# Fitting a minibinder to a PTS transporter subunit

How can a small protein cover exposed hydrophobic side chains when charged groups lie right beside them? Burying nonpolar surface is generally rewarding, but taking water away from a charge or a backbone amide is costly unless a partner replaces it. That was the problem posed by this site on subunit IIB of a PTS mannose/fructose/sorbose transporter from a Deltaproteobacteria bacterium. Every structure and every change in binding described here came from prediction, not measurement.

Target sequence: MNIVLVRIDDRFIHGQILESWIPFLRAQSVIVANDTLARDQFQTTIMSMAIPDRILLRIIPVADVLQLMEDRDLDGKRTLVIVSNIEDAYTLYSSGVHFSSLNLGNNRATEGSRQISYSVWIHEKDEEKLKALISKGVEVFLQSVPREHPVDMRSLIPVSGV

Starting 88-residue minibinder: QAKANAKAADLTPEQRQELYDLIKALLKEIFKNPDLENADEIEIGGYTFRRASAEEVKDVKGISAKNGILYVEDEDDTYWKLDLSQLQ

Co-folded model of the target and the binder:
Amino acid sequence: MNIVLVRIDDRFIHGQILESWIPFLRAQSVIVANDTLARDQFQTTIMSMAIPDRILLRIIPVADVLQLMEDRDLDGKRTLVIVSNIEDAYTLYSSGVHFSSLNLGNNRATEGSRQISYSVWIHEKDEEKLKALISKGVEVFLQSVPREHPVDMRSLIPVSGV
Amino acid sequence: QAKANAKAADLTPEQRQELYDLIKALLKEIFKNPDLENADEIEIGGYTFRRASAEEVKDVKGISAKNGILYVEDEDDTYWKLDLSQLQ
């Protein structure tokens, strides 16, 4: 598969995805990588009904994304990957699922997190993982929808060796 | 809960297409008509979507269903709900 974007979105499939990101990216497939959601057959069925039939949808555990890199059904497809948190995006990259762009879309507050945009809260451990991804050449940016101006995370968190 | 949830897997292709068309029409109508920012209800194809309260959706994540209610989150983070019993 051709990963055109990895997005942090703890709401998974919703209006920003359906009306803005899928058309903007010209996505042909969507991978939702989340262990809890992948076990919830009812919710995965509901989300599948919301996706256009022309879009190939996979809702799978995070660890299973690597094996999809060789899936013939996804071969050459422009793919949006959605994870619900920064740790899972880092896990994907570290496992060998390499991507060049990471979008911080929706990431809700947790204990000890700080707000860095209207819709994105991060913990100190998240910041360390984002710095590591940036150091590997991943473009990390804040943007809720494509019509908004993206904010490069390097402007908010300094990274050594830029 | 389990009984209501089991029905989603049995939808015919025509029923799935109808539900997809309703969700798409709702999202388009909200996008093109700013006056709907103040509405509590939106009628699409003979179905009534109602604005959901923040308390109602605190555990709801995007497009999902809970207790026989379909929830749809629009681009502006507003949730709309449809009672799935209307699809009979």

In the starting model, the binder's first helix lay against target residues M49 to P52 and G15, L18 and E19. Its third and fourth strands made backbone hydrogen bonds to target I13 and G15, while its acidic side chains paired with target R11 and R147. Each variant was built on, and compared with, the best design so far, which we will call the template.

## D74E

This substitution in the binder's fourth strand ranked lower than the starting design. D74 had only grazed target G15, and with glutamate the complex could not be placed with confidence. The charge was unchanged and the side chain just one methylene longer, so that faint contact offered little explanation.

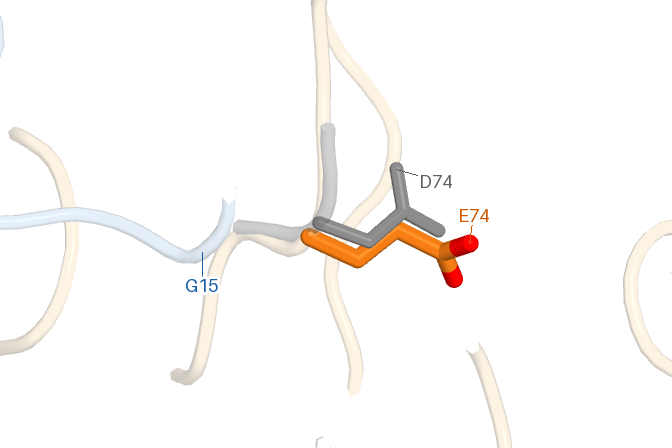
Binder substitution D74E near target G15, with the old side chain in gray, the new one in orange and the target in blue. Dashes in these pictures mark polar contacts in a single prediction; the text counts only contacts that most of the models share.

## L19Q/Y20F/L27Y/I63V

The calculation strongly disfavored this combination. In the binder's first helix, L19 had rested on target M49, Y20 on A50, I51 and P52, and L27 on G15, L18 and E19. Binder I63, in the third strand, had paired its backbone with target I13. No reliable pose emerged afterwards, and no single substitution could be blamed.

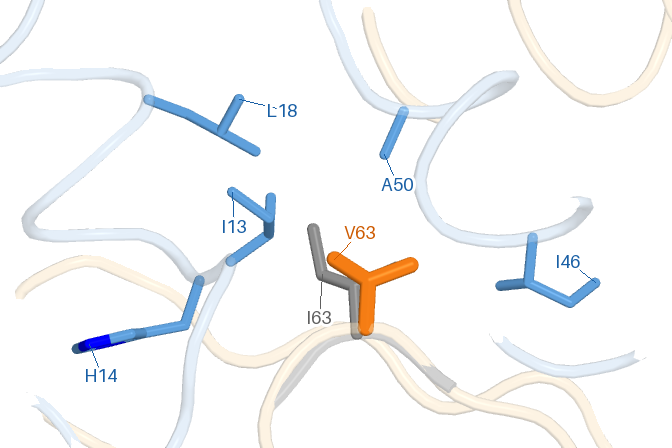
The I63V substitution of this variant, with target I13, H14, L18, I46 and A50.

## E75I

Isoleucine at this binder loop position was predicted to diminish binding. E75 had formed a salt bridge with target R147 and hydrogen bonds involving Q16 and S20. Isoleucine lay against target G15, Q16 and V145 but made none of those polar links. In this template, the nonpolar contact apparently could not repay their loss.

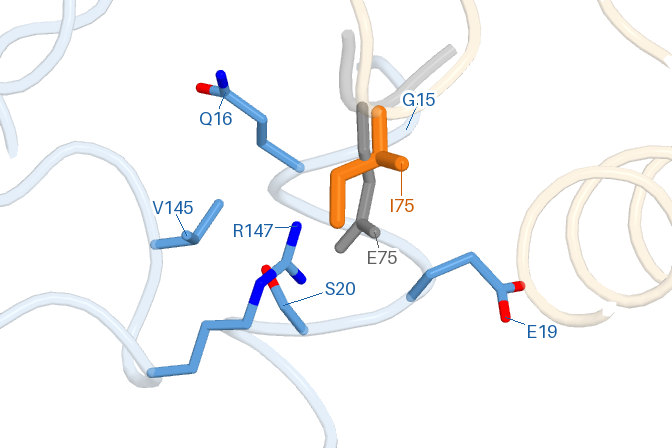
E75I, with target G15, Q16, E19, S20, V145 and R147.

## K28I

K28I, in the first helix, was computed to be unfavorable. The lysine had just brushed target E19, and the isoleucine found no lasting contact. A loose attraction between opposite charges may have been lost, though the evidence was thin. The starting design remained the template.

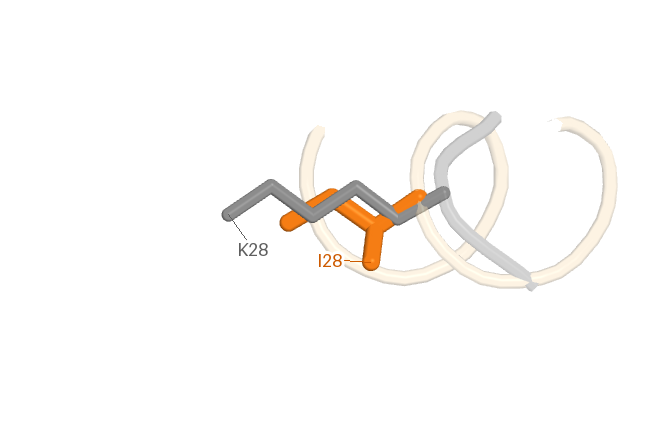
K28I, with the old binder laid onto the new pose and no target residue near enough to draw.

## I63V

On its own, I63V ranked higher and became the template. Valine kept the backbone hydrogen bond to target I13 and the contact with A50, while no longer pressing on I13 and H14. Both residues are β-branched and suit a strand, but valine is one carbon smaller. Perhaps that let the two backbones settle together more comfortably.

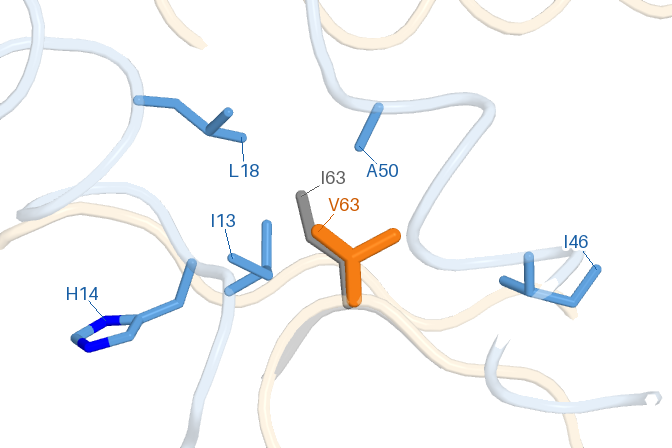
I63V, with target I13, H14, L18, I46 and A50.

## A65D

Aspartate at this third-strand position was predicted to diminish binding sharply. Binder A65 had sat against target F42 and I46, with a backbone hydrogen bond to Q43. D65 held no steady contact, and the binder adopted a different pose. The likely cause was the cost of burying a carboxylate against hydrophobic side chains.

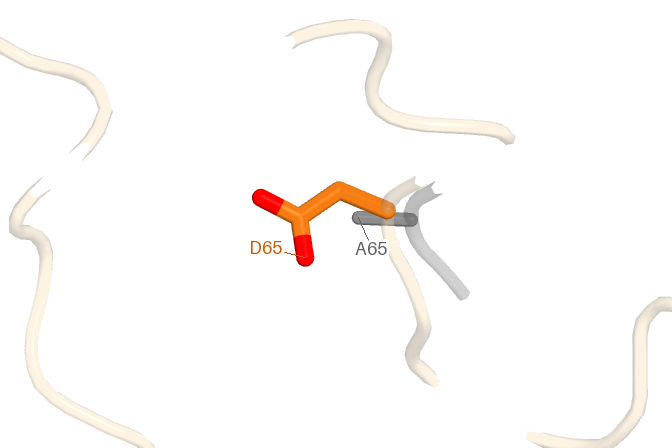
A65D, with the old binder laid onto the new pose and no target residue within drawing range.

## V63F

V63F ranked far below the template. Where valine had touched target A50 and bonded through its backbone to I13, phenylalanine left the docking uncertain. Taken with the gain from trimming isoleucine, this suggested a tight space that could not take an aromatic ring.

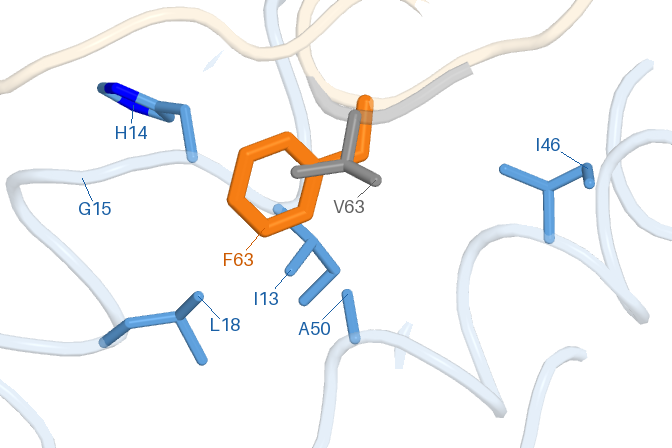
V63F, with target I13, H14, G15, L18, I46 and A50.

## Y20K

The calculation favored Y20K, and it was carried forward. In the template, this first-helix tyrosine had covered target M49 through P52. Lysine retained only the M49 contact but added a salt bridge to target D53, and binder F31 came against target E19. Lysine plausibly suited this border because its methylenes could lie on methionine while its amino group reached the acid.

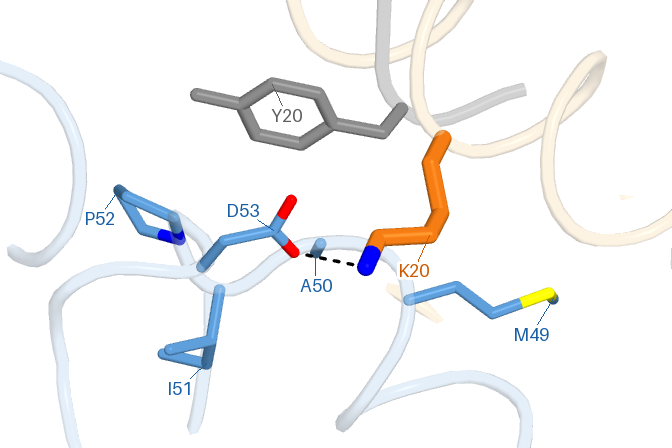
Y20K, with target M49, A50, I51, P52 and D53.

## E75K

Reversing this loop charge was computed to be highly unfavorable. The glutamate's links to target S20 and R147 disappeared, as did its packing on G15, Q16 and V145. Lysine made no stable contact in return, although binder F31 gained one with target G15. In this setting, the lysine seemingly gave up an arginine partner without finding another.

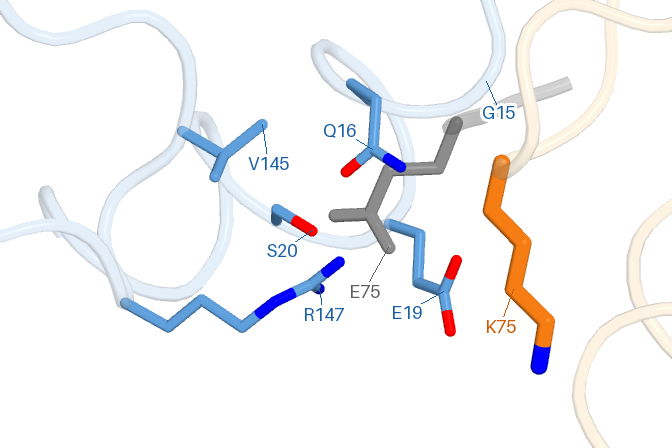
E75K, with target G15, Q16, E19, S20, V145 and R147.

## Y79F

Y79F, in the binder's fifth strand, ranked lower. Tyrosine had made only glancing contact with target R11, and phenylalanine made none that persisted. The hydroxyl may have helped near that charged residue, but the contacts did not establish how.

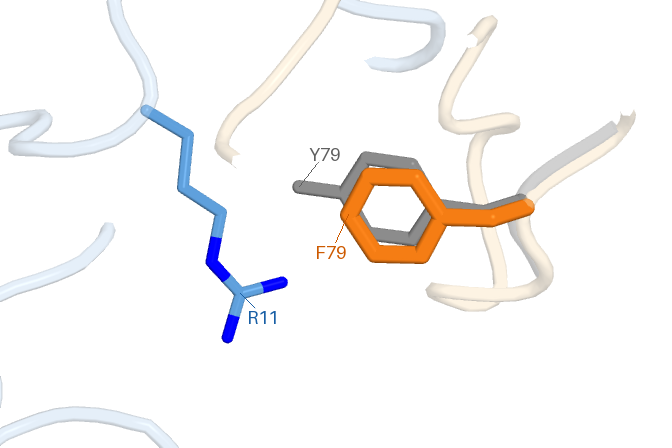
Y79F, with target R11.

## F31Y/V63I/A65I/E73S

Together, these substitutions were predicted to diminish binding greatly. Binder Y31 still met target E19, and I63 again pressed on I13 and H14. Binder I65 touched target F42 and I46 but lacked the hydrogen bond to Q43. In the fourth strand, S73 preserved the backbone bond to target G15 while losing the glutamate's salt bridge to R11 and its packing on R11 and H14.

New contacts elsewhere, including a backbone bond from binder G62 to target R11, evidently did not compensate. The lost polar links and the reversal of I63V were all plausible contributors.

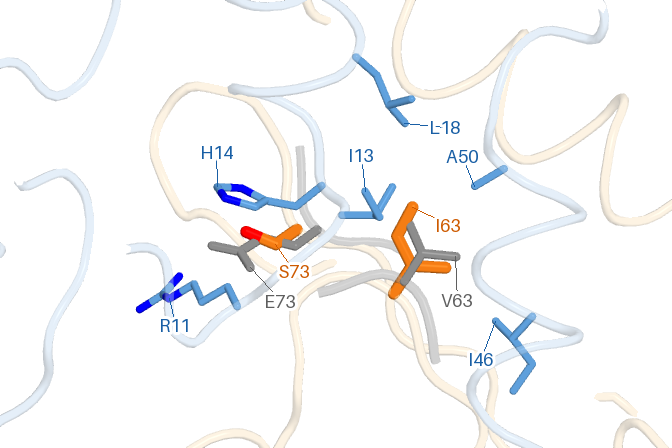
V63I and E73S, with target R11, I13, H14, L18, I46 and A50.

## A25G/K61P/L70V/E75K

This set was predicted to boost binding and became the template. Binder position 25, in the first helix, stayed clear of the target. P61, in a loop, settled onto target F12, and V70, in the fourth strand, onto I46, where the old residues had only skimmed the surface. K75 gave up the links to target S20 and R147 and lay against G15 and E19.

Elsewhere, binder I23 gained target M49, and binder K24 formed a salt bridge to D53 and a hydrogen bond to the I51 backbone. Binder L27 loosened from target L18 and E19, and A65 from I46.

Notice that E75K alone had been strongly disfavored. Its companions may have shifted the interface enough to accommodate it, or simply outweighed its cost. The gain belonged to the set.

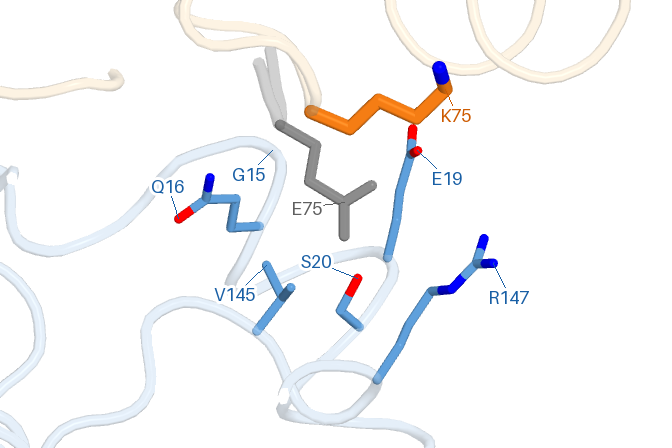
The E75K substitution of this variant, with target G15, Q16, E19, S20, V145 and R147.

## R16I/I23T/D59N/V63A

This variant ranked much lower. Binder R16 and I23 had covered target M49 from the first helix, and loop residue D59 had paired with target R108. Binder V63 by now nestled among target I13, I46, M47 and A50. The new model had no trustworthy pose. Losing a charge and hydrophobic bulk together could account for that, though their shares were unknown.

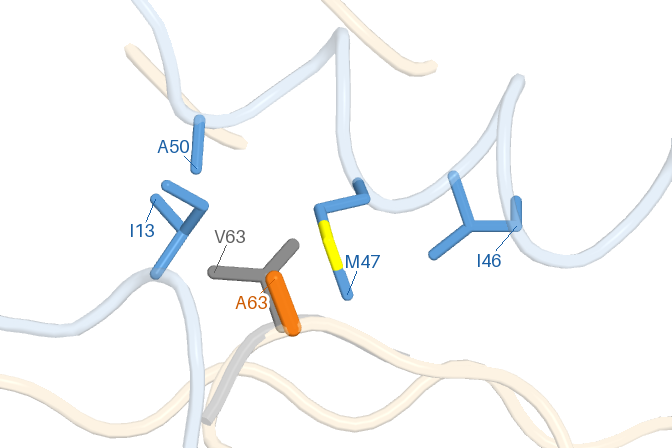
The V63A substitution of this variant, with target I13, I46, M47 and A50.

## A65V

A65V ranked about level with the template, which was kept. Valine preserved the F42 contact and the backbone bond to Q43 on the target, and added packing on Q43 and I46. Binder L84 also reached target F42. There seemed to be room for a slightly larger nonpolar group, but more contact brought no predicted gain.

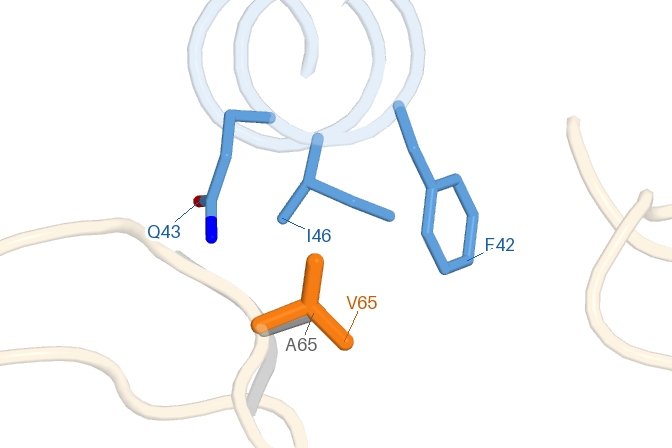
A65V, with target F42, Q43 and I46.

## A9E

A9E, in the binder's N-terminal loop, was computed to be roughly neutral and was not retained. Alanine had scarcely reached target F42, whereas glutamate lay against it. Unlike at position 65, an acid was tolerated, perhaps because its charge could stay in water.

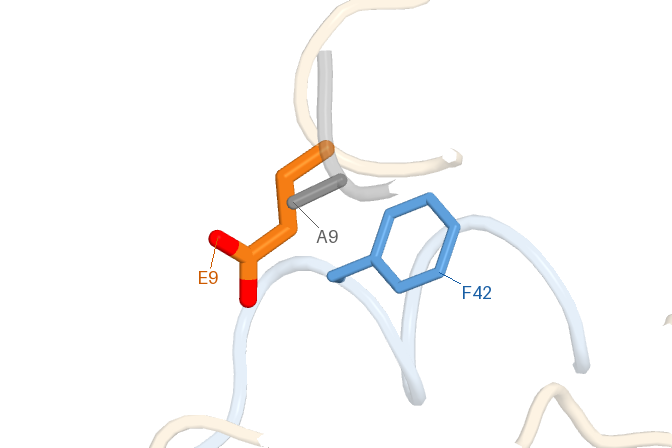
A9E, with target F42.

## A9L/I23M/K24E/V70L

The calculation disfavored this group by a wide margin. Binder L9 only grazed target F42 and T45, M23 kept the contacts with M49 and A50, and L70 slackened its hold on I46. Binder E24 lost the lysine's links to target I51 and D53. Some packing appeared elsewhere, but binder K20, V63 and K75 lost contact with target M49, M47 and E19, respectively. Placing an acid near D53 was a likely liability, although it was never tested alone.

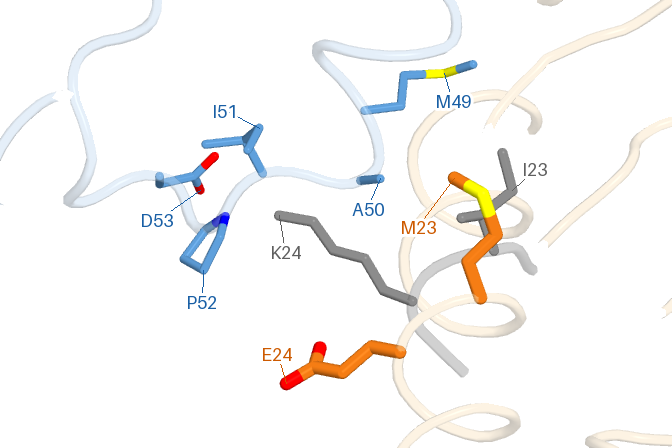
I23M and K24E, with target M49, A50, I51, P52 and D53.

## L27Y/F31K/K75Q/L84R

This combination ranked lower and was set aside. Binder Y27 packed against target G15 and L18, and K31 replaced phenylalanine's contact with E19 by a salt bridge. Binder Q75 kept the G15 and E19 contacts, while loop residue R84 remained marginal to F42. However, binder K24 lost its bond to the target I51 backbone, and V70 slipped from I46. Those distant losses may have outweighed the new ion pair.

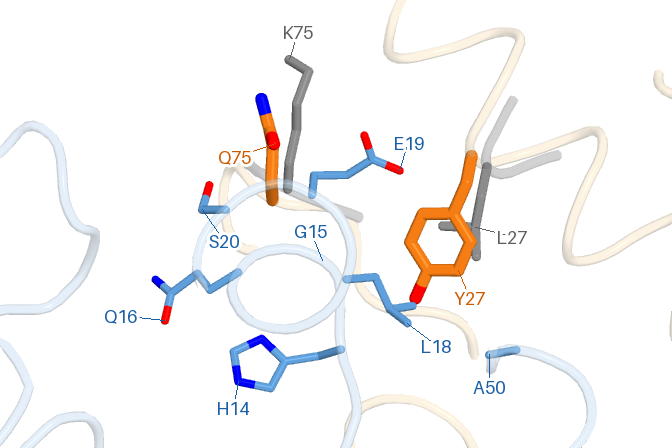
K75Q and L27Y, with target H14, G15, Q16, L18, E19, S20 and A50.

## What this target wants from a binder

The best design carried Y20K/A25G/K61P/I63V/L70V/E75K. It ranked far higher than the start, and its interface was predicted with confidence.

Final sequence: QAKANAKAADLTPEQRQELKDLIKGLLKEIFKNPDLENADEIEIGGYTFRRASAEEVKDVPGVSAKNGIVYVEDKDDTYWKLDLSQLQ

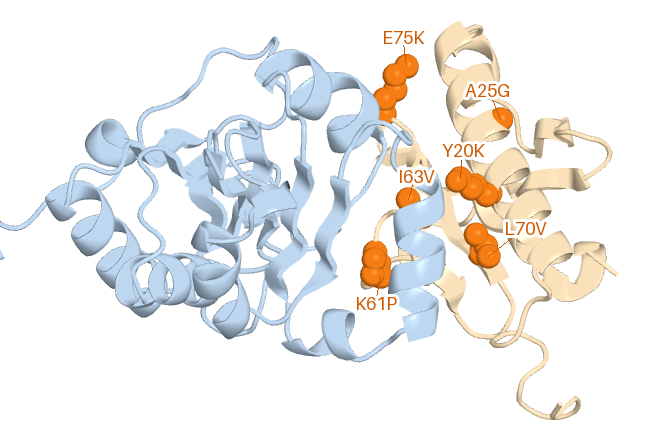
The final complex, with the target in pale blue, the binder in pale orange and the side chains changed from the start as orange spheres.

The predictions favored a binder whose backbone paired with the target at R11, I13 and G15, through binder G62, V63 and E73. Around that pairing they favored compact nonpolar side chains. Valine was preferred at 63, and alanine or valine served at 65, against target F42. Binder P61 on target F12 and V70 on I46 fitted the pattern, though neither was tested alone.

Along the first helix, the preferred design covered target M49 with R16, L19, K20 and I23, offered K20 and K24 to target D53, and rested F31 on E19. Its acids faced the target's arginines, with E73 and D77 at R11 and D59 at R108. Position 75 depended on context: glutamate beat isoleucine and lysine as single changes, yet lysine appeared in the best combination.

The calculations argued against an aromatic ring at 63, an acid at 65 and, less directly, an acid at 24 or the removal of the acids at 59 and 73. Even the peripheral D74, K28 and Y79 were better left alone than given the replacements tried. Overall, the predictions favored close fit and matched charges over added bulk.